Scientist: The target is a carrier domain-containing protein, with this sequence: MTSKSARFEEILTIIQNIIADMTGNEIEDVDPQYNLEDDLGITEIDFKRILKTINSYFNIELNHKEISEEIETVTELTILVQDESELG

The starting nanobody, numbered sequentially along its chain, is: QVQLQESGGGLVQAGGSLRLSCAASGSISSVTFTTWYRQAPGKQREWVATMRSTGSIYYASSVEGRFTLSRDNAKNTVYLQMNSLKPEDTAVYYCNLKIRGTRYWGQGTQVTVSS

Here is the predicted structure of the unmutated complex.
Amino acid sequence: MTSKSARFEEILTIIQNIIADMTGNEIEDVDPQYNLEDDLGITEIDFKRILKTINSYFNIELNHKEISEEIETVTELTILVQDESELG
Amino acid sequence: QVQLQESGGGLVQAGGSLRLSCAASGSISSVTFTTWYRQAPGKQREWVATMRSTGSIYYASSVEGRFTLSRDNAKNTVYLQMNSLKPEDTAVYYCNLKIRGTRYWGQGTQVTVSS
């Protein structure tokens, strides 16, 4: 049984890997508090691709249109993914 | 526009407790993310805790079990209860609210934990 914080760290690592692969960064350079657009340079097109990979990996259905106004940071994305993965 | 004011910081000995408040000048009922950050001298800002509008609350592993985030919509105020404080918790603490796509920051409150 994994604590909520331990599960958060697992999901964060997976998301950091996805972002690093998409942006050409090292996983260590994808700081959890970084802004996806402002700090990591993730465009709307990149974000849609990242979400598609996340949705496939976690078997969830995050919608770019609904969440782009809600989240800005790697941590906030991780929270959404954990919440959605625990719902279903 | 919404303005945020942090308070409750101060000097405390290791093992002590502080309760930080973040008072908003307007309604916080539509806030999607409530976040506390901290920044120690010479370091980058560090995420501490986040509450999502759904009620989900997440903590950095360095503070989990010691810090508790809560919100009082009637008072338009967010709280961070900090227990078992360590010298490593010394920082300026900032609250951040995201309301309908706009991010609002407070000016910060200093927390100093002496050994």

Colleague: Every structure, gain, loss and neutral effect here is a computational estimate rather than a measurement.

Scientist: What does S56→R do in the binder's CDR2?

Colleague: It makes the nanobody less likely to bind, by the model. Serine hydrogen-bonds to the target's D83. Arginine forms salt bridges with D83 and E86, but brings its positive charge close to the target's K4, and the binder's R52 loses contact with target L80. Repulsion and extra bulk may outweigh the new bridges, so the starting design remains the current lead.

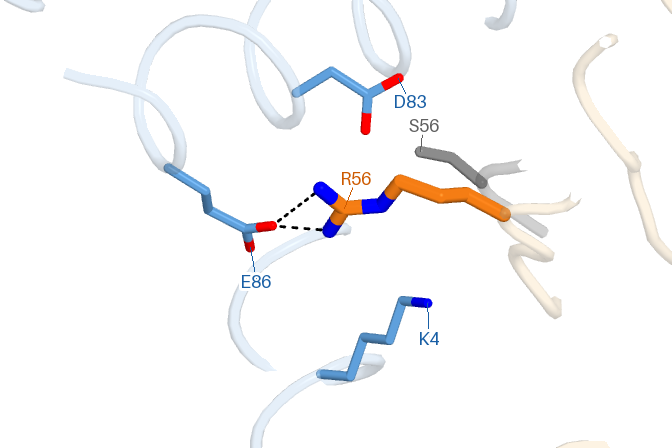
S56→R near target K4, D83 and E86, with the old side chain gray, the new one orange and target residues blue. Dashes in these pictures mark polar contacts in a single prediction; some don't hold up in repeat predictions, and the text doesn't count them.

Scientist: What about F33→Y in CDR1 together with R100→N in CDR3?

Colleague: The pair is computed to be about neutral and is not kept. Phenylalanine rests against the target's E70, I71, E76 and L80. Tyrosine adds a hydrogen bond to E70 but gives up L80, possibly an even trade. Neither residue at binder position 100 makes a lasting target contact.

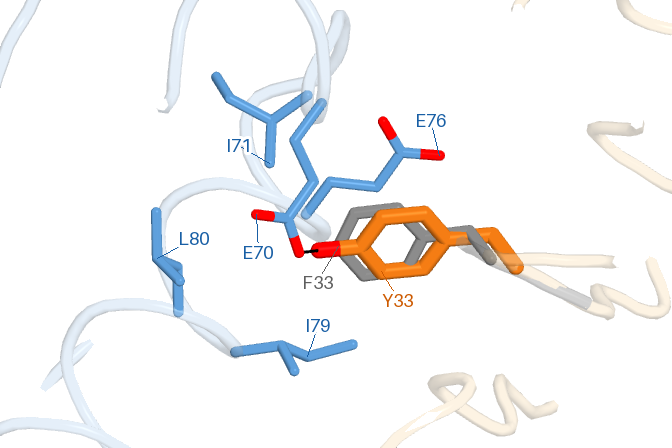
F33→Y with target E70, I71, E76, I79 and L80.

Scientist: How does S56→H compare with the current lead?

Colleague: Histidine is computed to be unfavorable. It preserves the hydrogen bond to target D83 and leans against that residue, but the binder's S61 loses its hydrogen bond to target E9. Accommodating the ring may shift the nanobody.

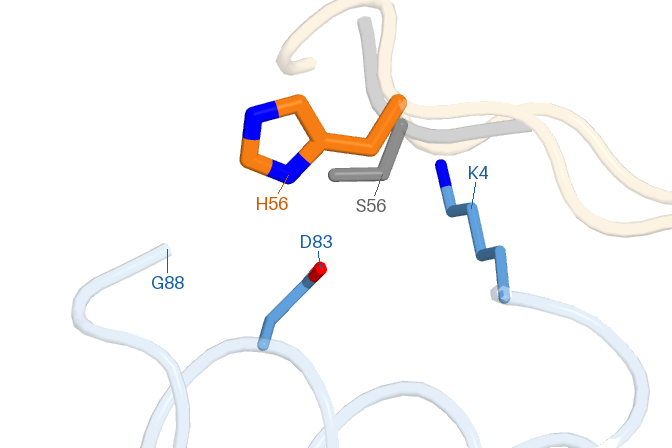
S56→H with target K4, D83 and G88.

Scientist: And F33→H?

Colleague: By the model, that variant is far less likely to bind. It has no reliable placement on the target, so there are no new contacts to read. Histidine is more polar than phenylalanine and may be a poor partner for the target's I71 and L80.

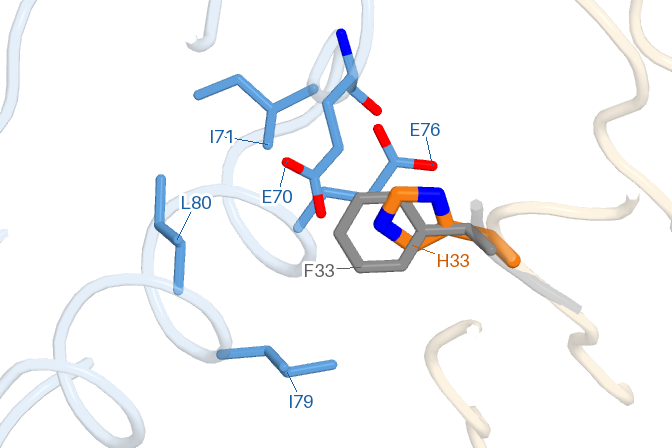
F33→H with target E70, I71, E76, I79 and L80.

Scientist: What happens with F33→M?

Colleague: This replacement is computed to be favorable and gives a new current lead. Methionine lies against target E70 and E76, without the ring's contacts to I71 and L80. The contacts alone don't explain the gain, though a flexible nonpolar chain may fit this surface more easily.

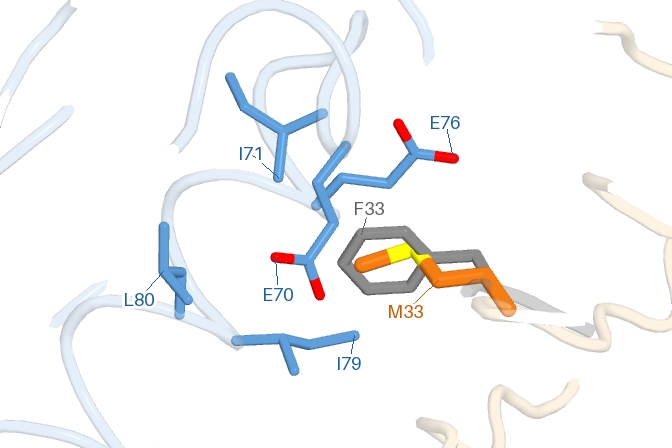
F33→M with target E70, I71, E76, I79 and L80.

Scientist: With M33 in place, what do T50→E and S56→T do in CDR2?

Colleague: Together they are computed to be strongly unfavorable. In the current lead, T50 touches target I79 and S56 hydrogen-bonds to target D83, whereas the variant has no dependable binding arrangement. A negative charge beside isoleucine on an acidic surface could be costly, but the effects of the two replacements can't be separated.

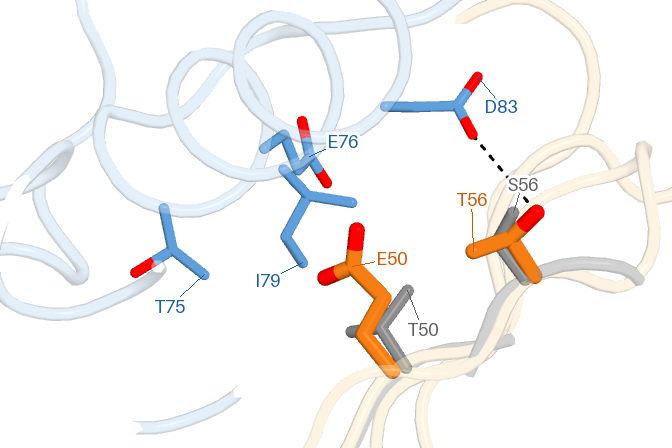
T50→E and S56→T with target T75, E76, I79 and D83.

Scientist: What about Y58→E, also in CDR2?

Colleague: Binding becomes much less likely in the model. Tyrosine lies against the target's K4, I79, Q82 and D83 and hydrogen-bonds to D83. With glutamate, the model cannot place the nanobody with confidence. Losing the broad ring and bringing a negative charge toward D83 are both plausible causes.

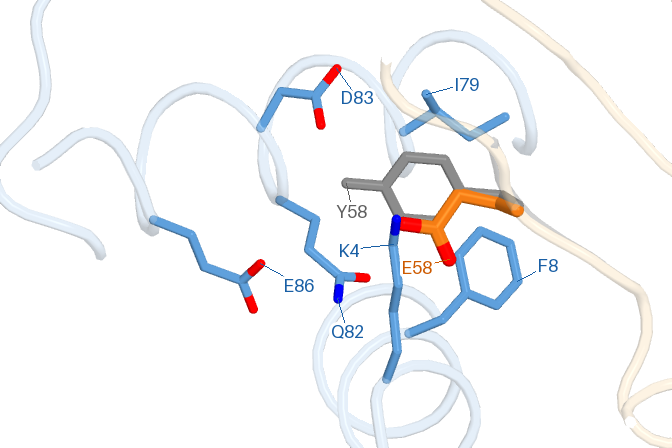
Y58→E, overlaid on the earlier design's pose, with target K4, F8, I79, Q82, D83 and E86.

Scientist: How does S56→N fare?

Colleague: Asparagine is computed to be unfavorable, so serine stays. The hydrogen bond to target D83 survives, but the binder's M33 loses contact with target E70. As with histidine, keeping that bond is not enough, which suggests that size matters here.

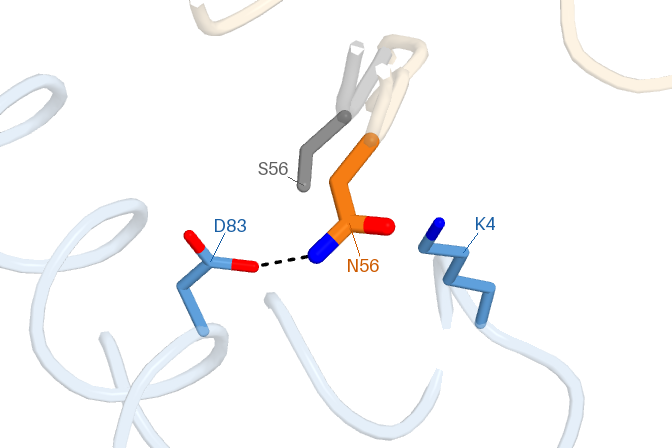
S56→N with target K4 and D83.

Scientist: What comes of combining K98→R and R103→D in CDR3?

Colleague: The nanobody is more likely to bind, by the model, and both replacements join the current lead. Lysine hydrogen-bonds to the backbone of target E69 and E70 and forms a salt bridge with E72. Arginine keeps the E70 backbone bond and bridges to both E72 and E76. Meanwhile, binder position 103 gives up its own bridges to those two glutamates and puts a negative charge near E72. Perhaps one arginine serves this patch better than two neighboring positive charges, but this variant cannot assign credit to either replacement.

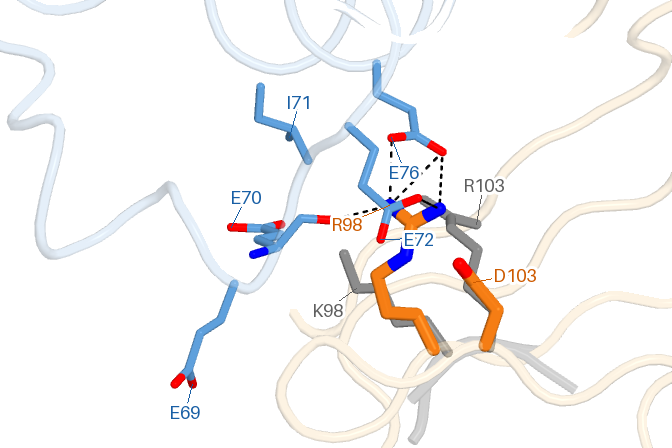
K98→R and R103→D with target E69, E70, I71, E72 and E76.

Scientist: What does Y58→Q do on that background?

Colleague: It is computed to be unfavorable. Glutamine touches the target's K4, F8 and I79, but loses tyrosine's contact with Q82 and its hydrogen bonds to the side chain and backbone of D83. It seems to cover only part of the surface that tyrosine spans.

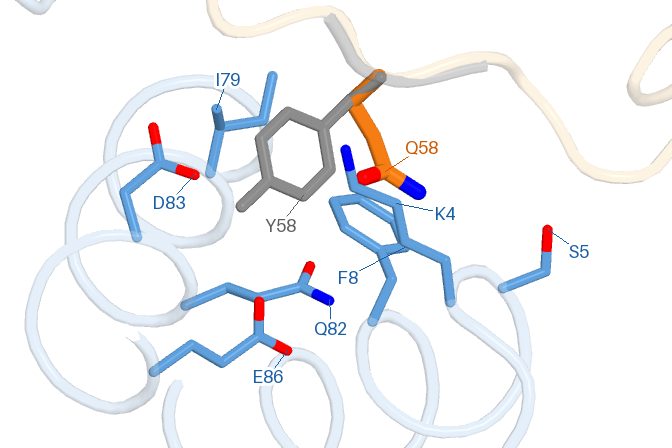
Y58→Q with target K4, S5, F8, I79, Q82, D83 and E86.

Scientist: And S56→F?

Colleague: The model makes this variant far less likely to bind and finds no trustworthy position for it on the target. Phenylalanine is much bulkier than serine and has no hydroxyl for target D83, so it probably both crowds the site and removes a hydrogen bond.

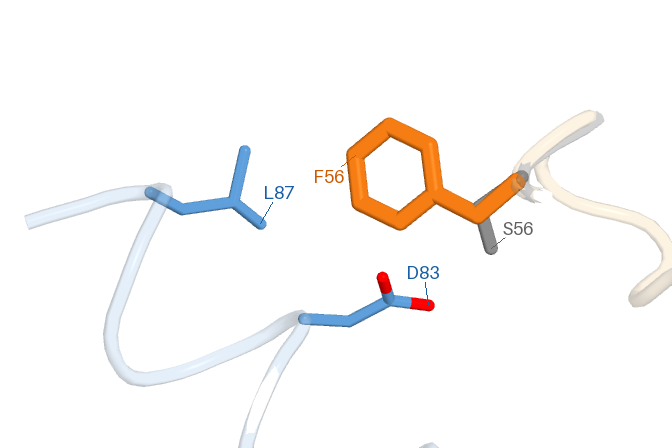
S56→F, overlaid on the earlier design's pose, with target D83 and L87.

Scientist: What if R98→K restores lysine while D103 stays?

Colleague: That is computed to be unfavorable, and R98 remains. Lysine still forms salt bridges with target E72 and E76, but lacks arginine's hydrogen bond to the E70 backbone and its packing against E72. The binder's D103 also ends up near target E76, another negative charge. With D103 present, arginine's broader end group appears to fit better than lysine's.

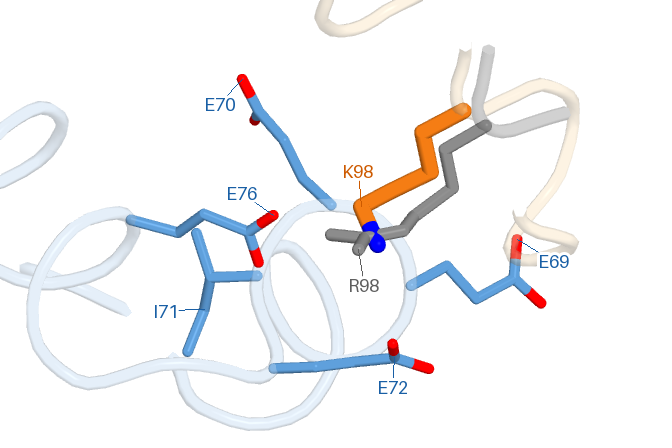
R98→K with target E69, E70, I71, E72 and E76.

Scientist: What is the effect of Y58→G?

Colleague: Glycine is computed to be highly unfavorable. It only grazes target F8 and I79, and tyrosine's contacts with K4, Q82 and D83 disappear. The binder's I57 also loses its backbone hydrogen bond to target K4. Binder T54 picks up a hydrogen bond to D83, but that apparently cannot make up for the missing ring.

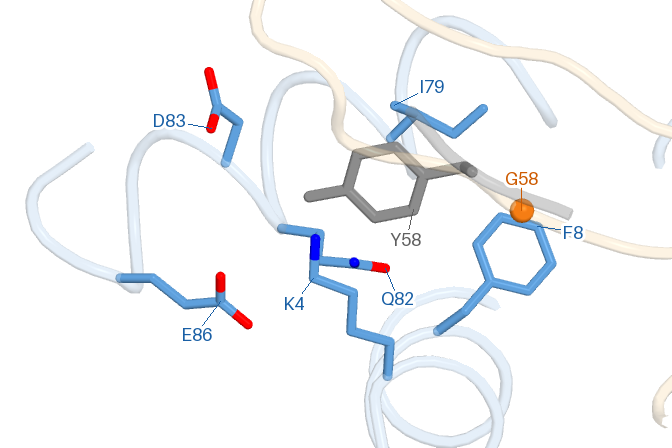
Y58→G with target K4, F8, I79, Q82, D83 and E86.

Scientist: How about R98→L?

Colleague: Leucine makes binding more likely, by the model, and this variant becomes the current lead. Arginine's salt bridges and backbone hydrogen bond give way to packing against target I71 and E76. The binder's M33 leaves target E70 and gains I79 and L80, while framework Y37 meets target P32. Binder W47 loses target T75, and binder R52 loses its bridge to E70. The inference is that nonpolar packing is worth more here than charge pairs, which must compete with water.

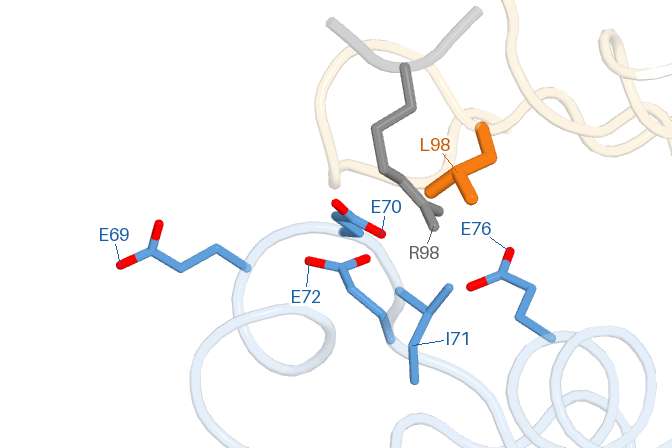
R98→L with target E69, E70, I71, E72 and E76.

Scientist: With L98 carried forward, what do R52→S and I57→P do in CDR2?

Colleague: The combination is computed to be very unfavorable. The salt bridge from position 52 to target D83 becomes a hydrogen bond. Proline makes a backbone hydrogen bond to target K4, where isoleucine has no stable contact in the current lead. Binder T32 and R45 gain hydrogen bonds to target E70 and Q33 respectively, but M33 loses target L80, and Y37 loses target P32 and T75. The whole interface seems to shift.

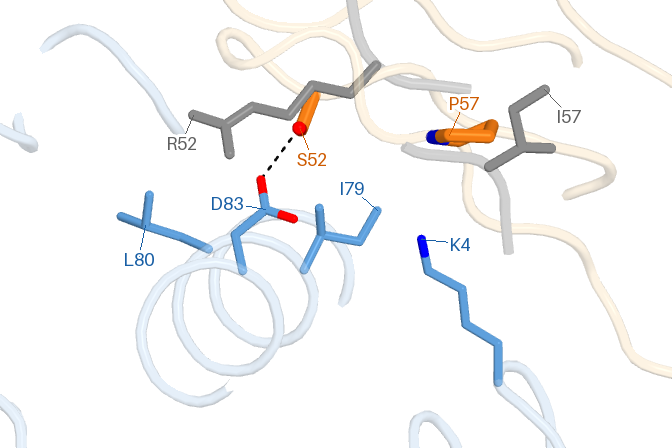
R52→S and I57→P with target K4, I79, L80 and D83.

Scientist: And R52→S alone?

Colleague: By itself it leaves the nanobody much less likely to bind in the model. Serine again trades the salt bridge to target D83 for a hydrogen bond. The binder's S56 loses its own bond to D83, and framework Q44 and E64 lose a hydrogen bond to target E28 and packing against S5, respectively. Arginine's charge and reach probably help hold the surrounding contacts in place.

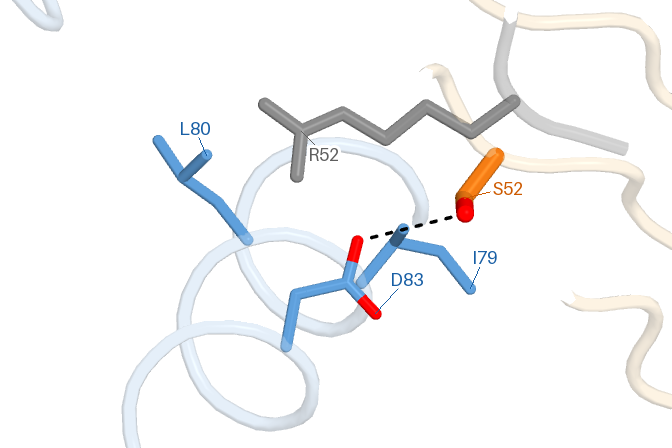
R52→S with target I79, L80 and D83.

Scientist: What does I57→P do on its own?

Colleague: It too is computed to be strongly unfavorable, although isoleucine has no persistent target contact to lose. Proline merely brushes target K4. Binder R52 gains contact with target I79 and S56 gains a backbone bond to K4, but S56 loses its bond to target D83, Y58 stops packing against D83, and E64 stops packing against target S5. Proline's constrained backbone may misalign the neighbors on either side.

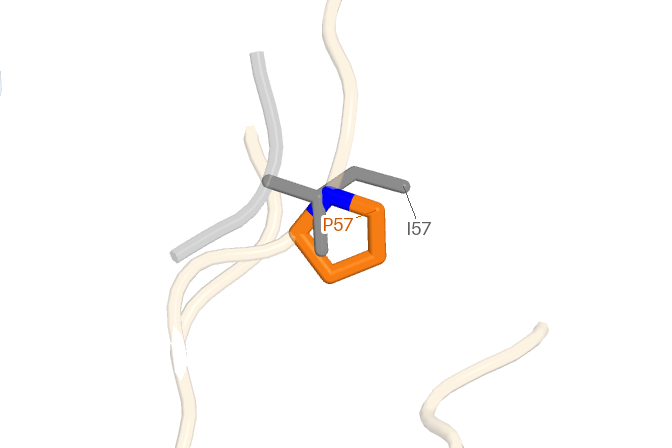
Close-up of I57→P, with no target residue near enough to be drawn.

Scientist: What about R52→S paired with I99→H in CDR3?

Colleague: This variant is far less likely to bind, by the model, and is not kept. No credible complex emerges. Arginine's bridge to target D83 is removed, while I99 has no regular target contact to begin with. R52→S is already damaging alone, so histidine evidently fails to rescue it, and its own effect is unknown.

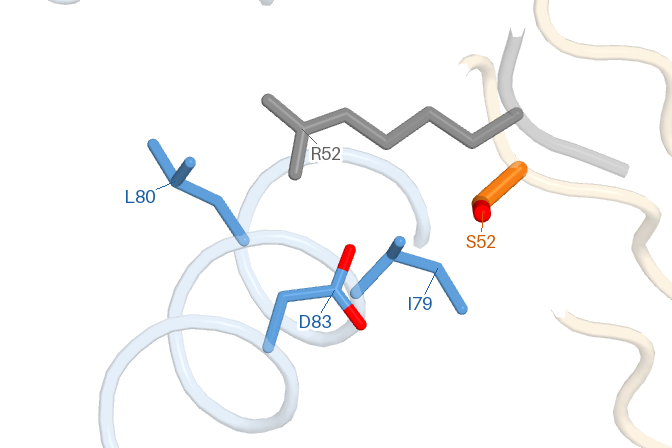
R52→S with target I79, L80 and D83.

Scientist: Which design comes out best overall?

Colleague: The one carrying F33→M, K98→L and R103→D relative to the start. By the model it is far more likely to bind than the starting nanobody, and its interface is predicted with confidence. Its sequence is: QVQLQESGGGLVQAGGSLRLSCAASGSISSVTMTTWYRQAPGKQREWVATMRSTGSIYYASSVEGRFTLSRDNAKNTVYLQMNSLKPEDTAVYYCNLLIRGTDYWGQGTQVTVSS

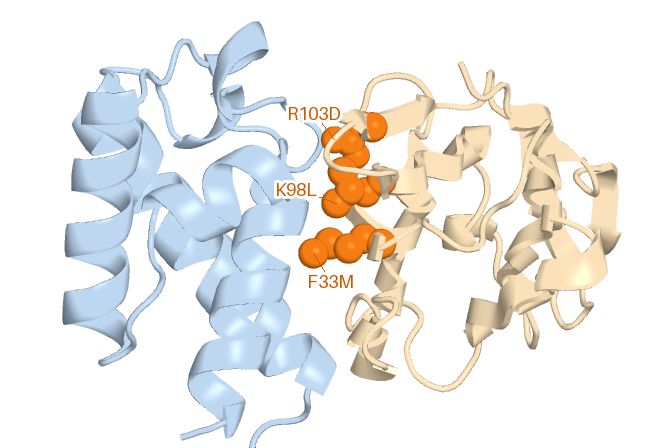
The whole final complex, with the target pale blue, the binder pale orange and side chains that differ from the start as orange spheres.

Scientist: So what does this target want from a binder?

Colleague: The predictions favor nonpolar packing alongside a precise polar grip on target D83. On the binder, M33 and L98 together cover the target's I71, E76, I79 and L80, and T50 also touches I79. Around D83, the predictions favor a long positive side chain at binder position 52, a small hydroxyl at 56, and tyrosine at 58, whose ring also reaches target K4, F8, I79 and Q82.

The framework contributes modelled contacts that no replacement tests directly: W47 with target F8, Y37 with P32, Q33 and T75, and S61 and E64 with E9 and S5. The binder's D103 makes a backbone hydrogen bond to target E72 but sits near like charges, and its separate value is unsettled.

The predictions argue against histidine at 33, serine at 52, larger residues at 56, proline at 57 and loss of the ring at 58. Although the target is acidic, positive charge is not automatically favored: the model prefers arginine to serine at 52, but serine to arginine at 56 and leucine to arginine at 98.